A protein surface that mixes arginines with exposed nonpolar side chains poses a twofold problem: a binder must cover the nonpolar groups while leaving the charges solvated or paired. The site studied here, a stretch of β-strands and loops on the medium/long-chain acyl-CoA thioesterase YigI from Pseudomonadota, was of this kind.

The target sequence was: MTEASKEEKLREWLATGPFQEFLGLELISSDLEKKELVLRLPYKPEFERLPDTGQIHGGVTSALIDVAGDFALIMSLERPIPTINLRIDYLSMGVNTDLIATSRVVRAGRSIGVVDVTVTDESEKIIAVGRGCYSTLDR

The starting design, a 93-residue helical minibinder, was: VKDILYRLAEYLGDDEIYDIIEESDDDEELLDNLADYLIDYYNNDELYNQMLDAIIRHFRENADEYGYDDEDIALAILDHFFDDEIVDAVFDQ

Modelled complex:
Amino acid sequence: MTEASKEEKLREWLATGPFQEFLGLELISSDLEKKELVLRLPYKPEFERLPDTGQIHGGVTSALIDVAGDFALIMSLERPIPTINLRIDYLSMGVNTDLIATSRVVRAGRSIGVVDVTVTDESEKIIAVGRGCYSTLDR
Amino acid sequence: VKDILYRLAEYLGDDEIYDIIEESDDDEELLDNLADYLIDYYNNDELYNQMLDAIIRHFRENADEYGYDDEDIALAILDHFFDDEIVDAVFDQ
Repeated sequence: MTEASKEEKLREWLATGPFQEFLGLELISSDLEKKELVLRLPYKPEFERLPDTGQIHGGVTSALIDVAGDFALIMSLERPIPTINLRIDYLSMGVNTDLIATSRVVRAGRSIGVVDVTVTDESEKIIAVGRGCYSTLDR
Repeated sequence: VKDILYRLAEYLGDDEIYDIIEESDDDEELLDNLADYLIDYYNNDELYNQMLDAIIRHFRENADEYGYDDEDIALAILDHFFDDEIVDAVFDQ
């Protein structure tokens, strides 16, 4: 399967998942050889933690990290996998901005996968970093 | 599970793992003792190893839903510590 065909499958998967559709996630780039993925989360008013502040709720940032980590493994596995654990450091407030998640696979084992995710705003300021652990055991 | 640990001990040349097998009363204790040993002697990165508890708990708590068994837990522990070459050698016999 070509890189362009794999990218098209990822876009389709993002569009058909109800939670991913609710968030409005967009695929920016994917690299199967480097096991890297870049997603964009376009800002929505519903994401704000306090009315009329534009301050993005930490739960939204966490959801972005989880999906970005999950999909970095799904790129090659092409099946759903459950989240085991997320560890997230919330470093700066995202305000009136789209978020960009960049994920890189650290471990793709027979039973577990580990992915590092960095979230930035549109100016490349780091908003959060996280590490996700997923079950890759095929059951 | 014991067969997996015997193969691991032989592959690594690590006789302490034989002692862990002899000193453990059941597979649950055996896997817990193995995890503790590997943390101490094969990778002591505290942040990386914090997820091991979550991994073991995931496989134990979800055994009924996903059909996991103790060999799956052993696989997850070994995946945490070792590269594919070792894991494949131990599990693919």

Binding was never measured, and all structures and effects described here came from a structure prediction model. Each candidate was made from the best design so far, the incumbent, and compared with it.

## Candidate 1: D72S and A76G

Together, D72S and A76G were predicted to destabilize the complex. Binder Asp72, on helix 5, had formed a salt bridge with target Arg139 and rested against Leu137, while binder Ala76 grazed target Ser111 and Ile112. The candidate could not be placed reliably. Serine lacks the charge and glycine tends to loosen helices, so either may have contributed.

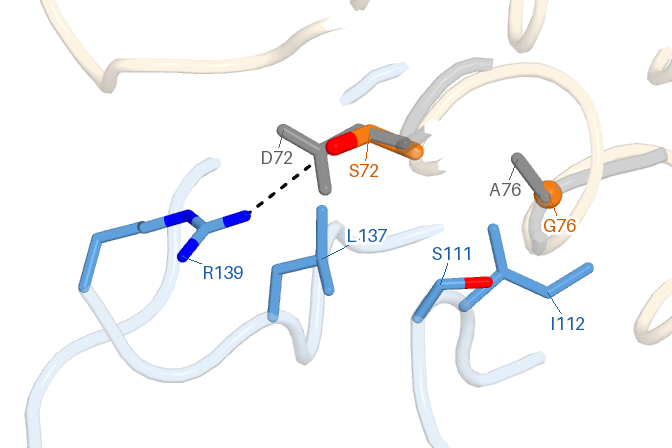
D72S and A76G near target Ser111, Ile112, Leu137 and Arg139, with old side chains gray, new ones orange and target residues blue. Here and below, any dashes link polar atoms that lie close in one sampled model; the text follows the consensus of the predictions, so the two can differ.

## Candidate 2: M51E and H58E

With M51E and H58E, the binder was expected to bind less strongly. On helix 4, Met51 had lain against target Val114, Arg131 and Cys133, and His58 against target Pro82 and Ile84. No dependable binding mode emerged, perhaps because carboxylates are costly to desolvate against such largely nonpolar partners.

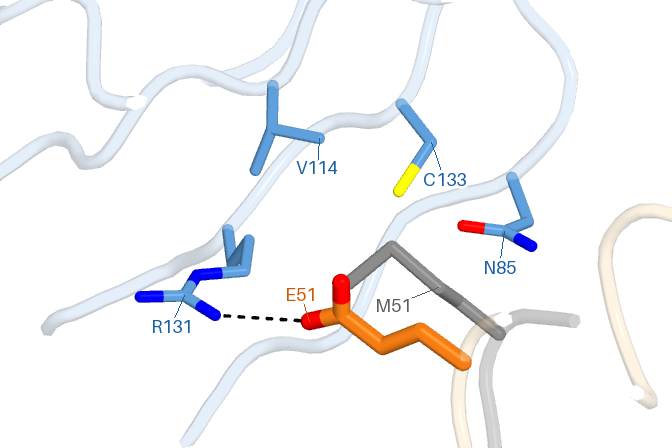
M51E with target Asn85, Val114, Arg131 and Cys133.

## Candidate 3: H58F

The H58F variant was predicted to bind less tightly than the incumbent. Phenylalanine would seem to suit target Pro82 and Ile84, the neighbours of binder His58, yet its complex was too uncertain to interpret. The contacts did not explain the loss.

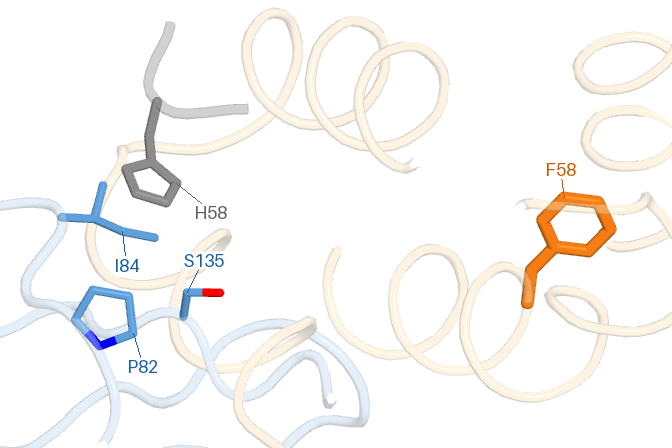
H58F, laid onto the earlier design's pose, with target Pro82, Ile84 and Ser135.

## Candidate 4: H58F and D72Q

Combining H58F with D72Q was a predicted setback, again without a settled placement. Glutamine could not reproduce the charge pairing of binder Asp72 with target Arg139, but H58F had already fared poorly alone in this background, so the cost of D72Q remained unknown.

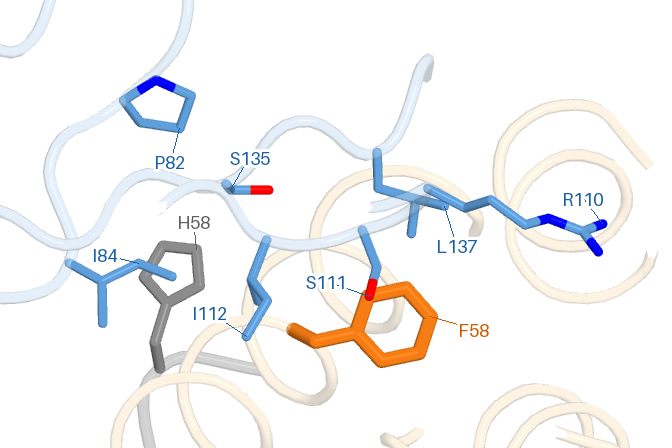
H58F, laid onto the earlier design's pose, with target residues including Pro82, Ile84 and Ser135.

## Candidate 5: I55R and Y68R

The computed effect of I55R with Y68R was negative for binding. Binder Ile55 had nestled among target Ile84, Ile112 and Cys133, while the binder's loop residue Tyr68 hydrogen-bonded to target Ser135 and leaned on Leu137 and Arg139. The new arrangement was uncertain. Burying one arginine in a nonpolar patch and bringing another near target Arg139 were both plausible penalties.

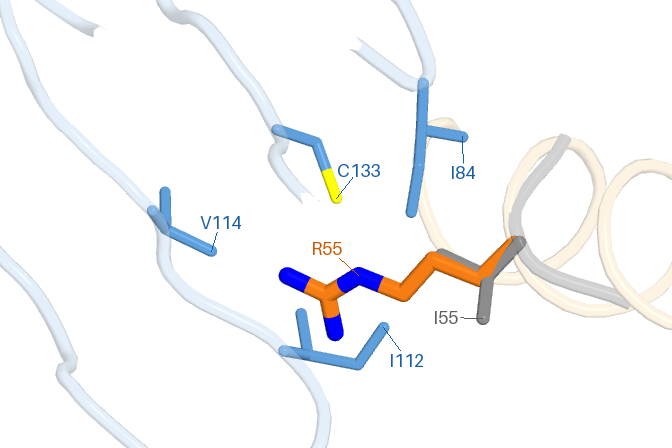
I55R with target Ile84, Ile112, Val114 and Cys133.

## Candidate 6: I55L and A76S

Bearing I55L and A76S, the binder was modelled as binding more weakly, with no well-defined position. Leucine kept binder position 55 hydrophobic but changed the shape offered to target Ile84, Ile112 and Cys133. Serine added a hydroxyl near target Ser111 and Ile112. The two effects could not be separated.

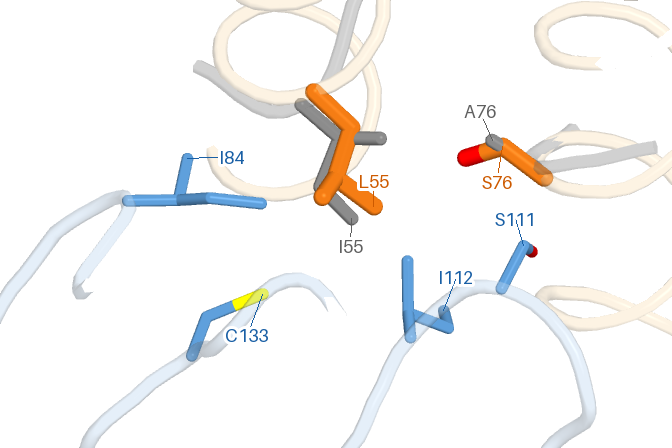
I55L and A76S with target Ile84, Ser111, Ile112 and Cys133.

## Candidate 7: D79I

D79I was predicted to destabilize the complex. Binder Asp79, on helix 5, had formed a salt bridge with target Arg107 and hydrogen bonds to the backbone of target Arg110 and Ser111 and to the Ser111 side chain. Isoleucine can supply none of these, which probably explained why the candidate found no reliable orientation.

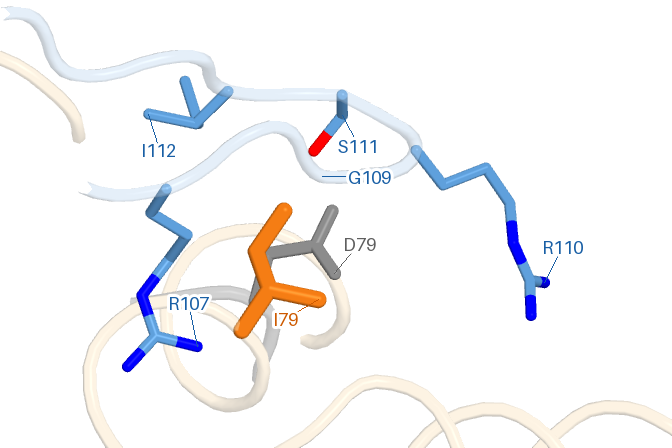
D79I with target Arg107, Gly109, Arg110, Ser111 and Ile112.

## Candidate 8: D72E and F91L

Once edited by D72E and F91L, the binder was expected to bind less strongly, and its placement became doubtful. Glutamate retained the charge that binder Asp72 had presented to target Arg139, but lengthened the side chain. Binder Phe91, on helix 6, had only brushed target Arg110. Either altered salt-bridge geometry or disturbed packing within the binder may have been responsible.

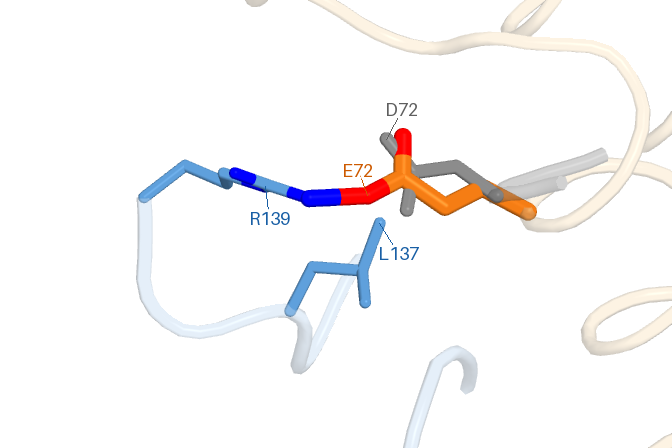
D72E with target Leu137 and Arg139.

## Candidate 9: Y68E

The Y68E variant was predicted to bind less tightly than the incumbent. Glutamate might have paired with target Arg139, but no credible complex resulted. Binder Tyr68 had both covered target Leu137 and Arg139 and reached Ser135 with a hydrogen bond, a combination that a shorter acid presumably could not match.

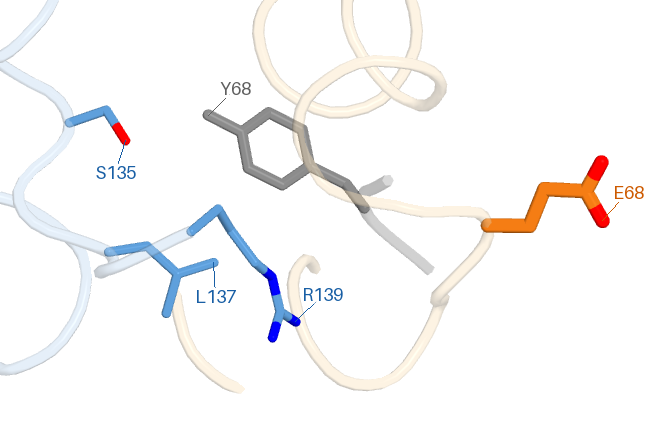
Y68E, laid onto the earlier design's pose, with target Ser135, Leu137 and Arg139.

## Candidate 10: A76L

A76L amounted to a computed setback. The slight contact of binder Ala76 with target Ser111 and Ile112 might have suggested room to fill, but the leucine variant could not be docked with confidence. Helix 5 may have approached this loop too closely for a larger side chain.

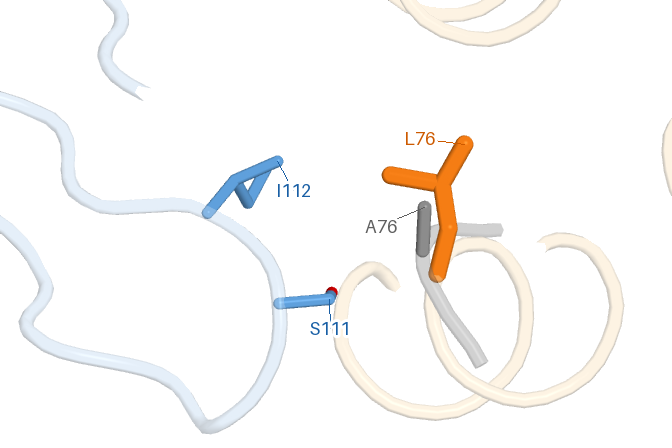
A76L with target Ser111 and Ile112.

## Candidate 11: L47E and M51R

The computed effect of L47E with M51R was positive for binding, and this candidate became the incumbent. On helix 4, Leu47 had scarcely reached target Arg87, whereas Glu47 lay against it, offering a complementary charge. Binder Arg51 kept methionine's contacts with target Val114 and Cys133, presumably through its aliphatic stem, although its charge sat near target Arg131. Neither replacement was tested alone, so neither could be given the credit.

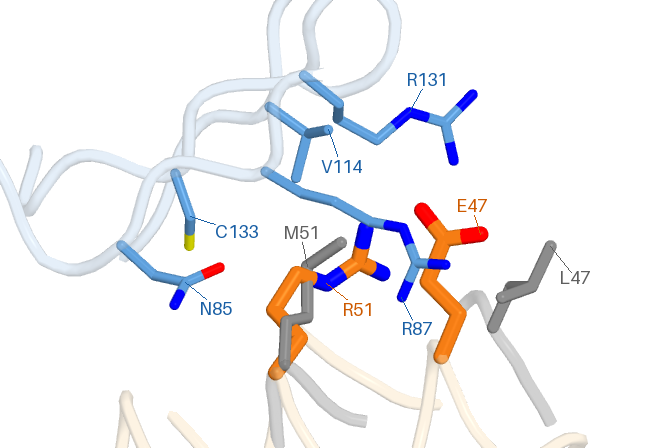
M51R and L47E with target Asn85, Arg87, Val114, Arg131 and Cys133.

## Candidate 12: A54I

Carrying A54I, the binder was modelled as binding less strongly. Isoleucine touched target Asn85, as alanine had, and binder Tyr66 gained contact with target Pro82. However, binder Glu47 parted from target Arg87, and binder His58 from Pro82. The bulkier side chain seemed to have shifted helix 4 on the target's surface.

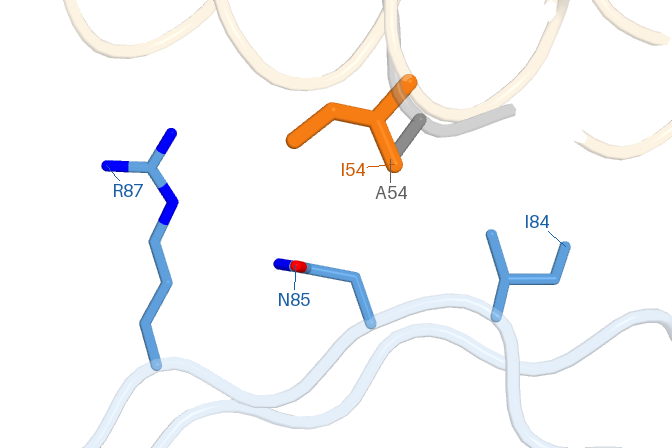
A54I with target Ile84, Asn85 and Arg87.

## Candidate 13: D72Q

D72Q alone was predicted to destabilize the complex severely, leaving no trustworthy binding mode. Binder Asp72 had touched target Leu137 and paired with Arg139, and the longer, neutral amide could not form that salt bridge. With the earlier serine and glutamate candidates, this suggested a need for aspartate's charge and perhaps its length.

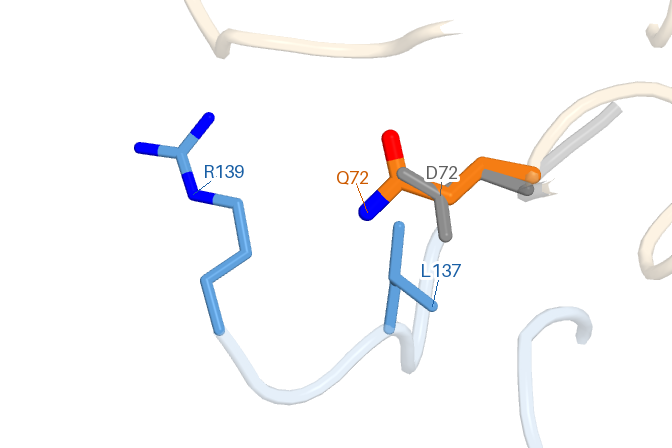
D72Q with target Leu137 and Arg139.

## Candidate 14: H58F

With H58F added to the incumbent, the binder was expected to bind more strongly, and the replacement was retained. Binder Phe58 preserved histidine's contacts with target Pro82 and Ile84 and also reached Ser135, plausibly covering this patch better with a larger, nonpolar ring. The same replacement had been unfavorable in the starting design. Its value therefore depended on context, possibly because L47E and M51R had steadied helix 4 against the target.

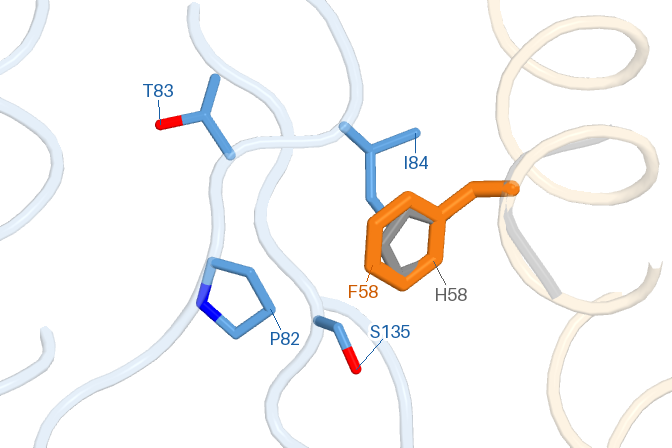
H58F with target Pro82, Thr83, Ile84 and Ser135.

## Candidate 15: E10D

The E10D variant was predicted to bind less tightly than the incumbent. Neither residue, on binder helix 1, made lasting contact with the target, so the interface offered no explanation. The lower helix propensity of aspartate was one possible cause.

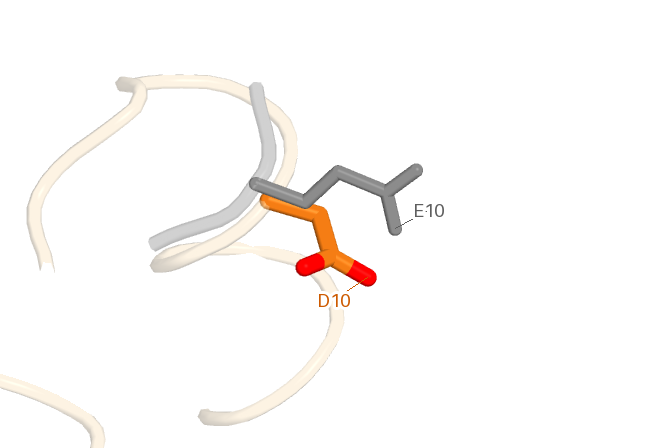
E10D, with no target residue close enough to be drawn.

## Candidate 16: V87L

V87L was a large predicted setback. Binder Val87, on helix 6, had only skimmed target Arg107 and Arg110, whereas leucine pressed against Arg110. Binder Asp79 gained a hydrogen bond to the backbone of target Ile112 but lost its packing against that residue. The backbone hydrogen bond from binder Ala76 to target Ser111 also disappeared, as did the contact of binder Phe58 with target Ser135. The extra bulk apparently disturbed the fit well beyond its own position.

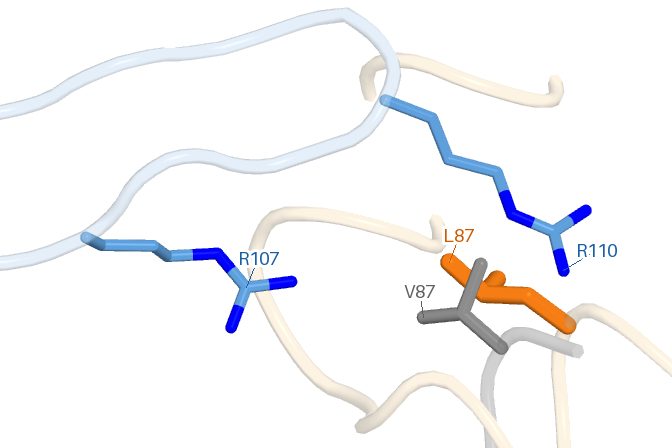
V87L with target Arg107 and Arg110.

## Candidate 17: Y48H

The computed effect of Y48H was positive for binding, making this candidate the incumbent. Neither tyrosine nor histidine at this helix 4 position engaged the target steadily, and the only change in contacts was that binder Arg51 left target Val114. The contacts did not account for the gain, which may have been indirect.

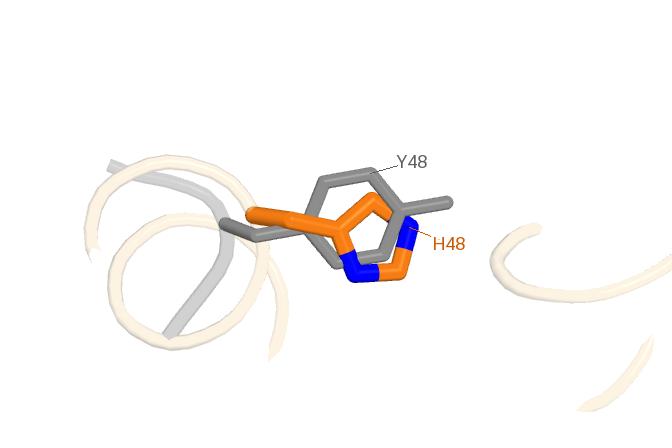
Y48H, with no target residue close enough to be drawn.

## Candidate 18: I21V and E61Y

Bearing I21V and E61Y, the binder was modelled as binding with about the same strength, and the incumbent stood. These positions, on helices 2 and 4, had no persistent target contact before or after. Binder Arg51 regained target Val114 while binder Tyr68 lost its hydrogen bond to target Ser135, changes that may have offset each other.

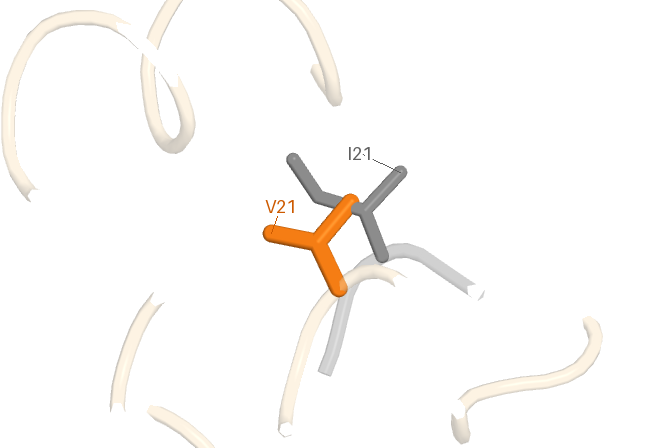
I21V, with no target residue close enough to be drawn.

## Candidate 19: E16I

E16I was predicted to leave the complex essentially unchanged and was not retained. Neither the acid nor the hydrophobic side chain, on binder helix 2, made sustained contact with the target, consistent with a neutral result.

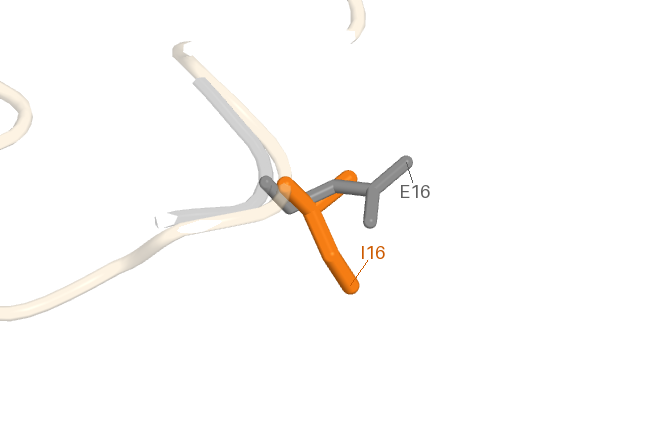
E16I, with no target residue close enough to be drawn.

## The final design and the requirements of the site

The best design overall was candidate 17, which carried L47E, Y48H, M51R and H58F. Its interface was modelled with confidence, and it was predicted to bind far better than the starting design.

Its sequence was: VKDILYRLAEYLGDDEIYDIIEESDDDEELLDNLADYLIDYYNNDEEHNQRLDAIIRFFRENADEYGYDDEDIALAILDHFFDDEIVDAVFDQ

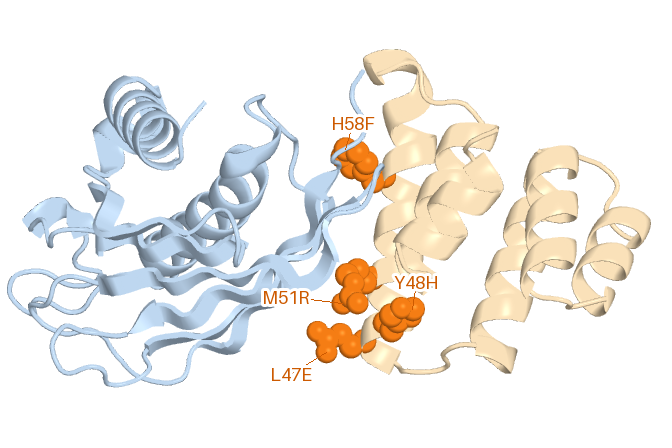
The whole final complex, with the target pale blue, the binder pale orange and side chains that differ from the start as orange spheres.

The predictions favored a nonpolar centre bordered by acids. On binder helix 4, Ile55 covered target Ile84, Ile112 and Cys133, Phe59 adjoined Ile112, and Phe58 lay over Pro82, Ile84 and Ser135. The aromatic ring and hydroxyl of binder Tyr68 extended this surface to target Ser135, Leu137 and Arg139. Phenylalanine at 58 was favored only once Glu47 and Arg51 were present, and His48 helped for reasons that remained unclear.

Around this centre, binder acids formed salt bridges with the target's arginines: Glu47 with Arg87, Asp72 with Arg139, Asp79 and Asp84 with Arg107, and Asp88 and Asp92 with Arg110. Aspartate at 72 and 79 had the clearest support, the latter also hydrogen-bonding to the target loop at Arg110 and Ser111. Binder position 51 accommodated a long side chain against target Cys133, even a positive one near Arg131.

The predictions disfavored removing the charge at binder positions 72 or 79, exchanging Tyr68 for an acid and, less certainly, placing charges at 55 or 58. They also disfavored enlarging Ala54, Ala76 or Val87, where the existing smaller side chains appeared to let the helices sit close against the target.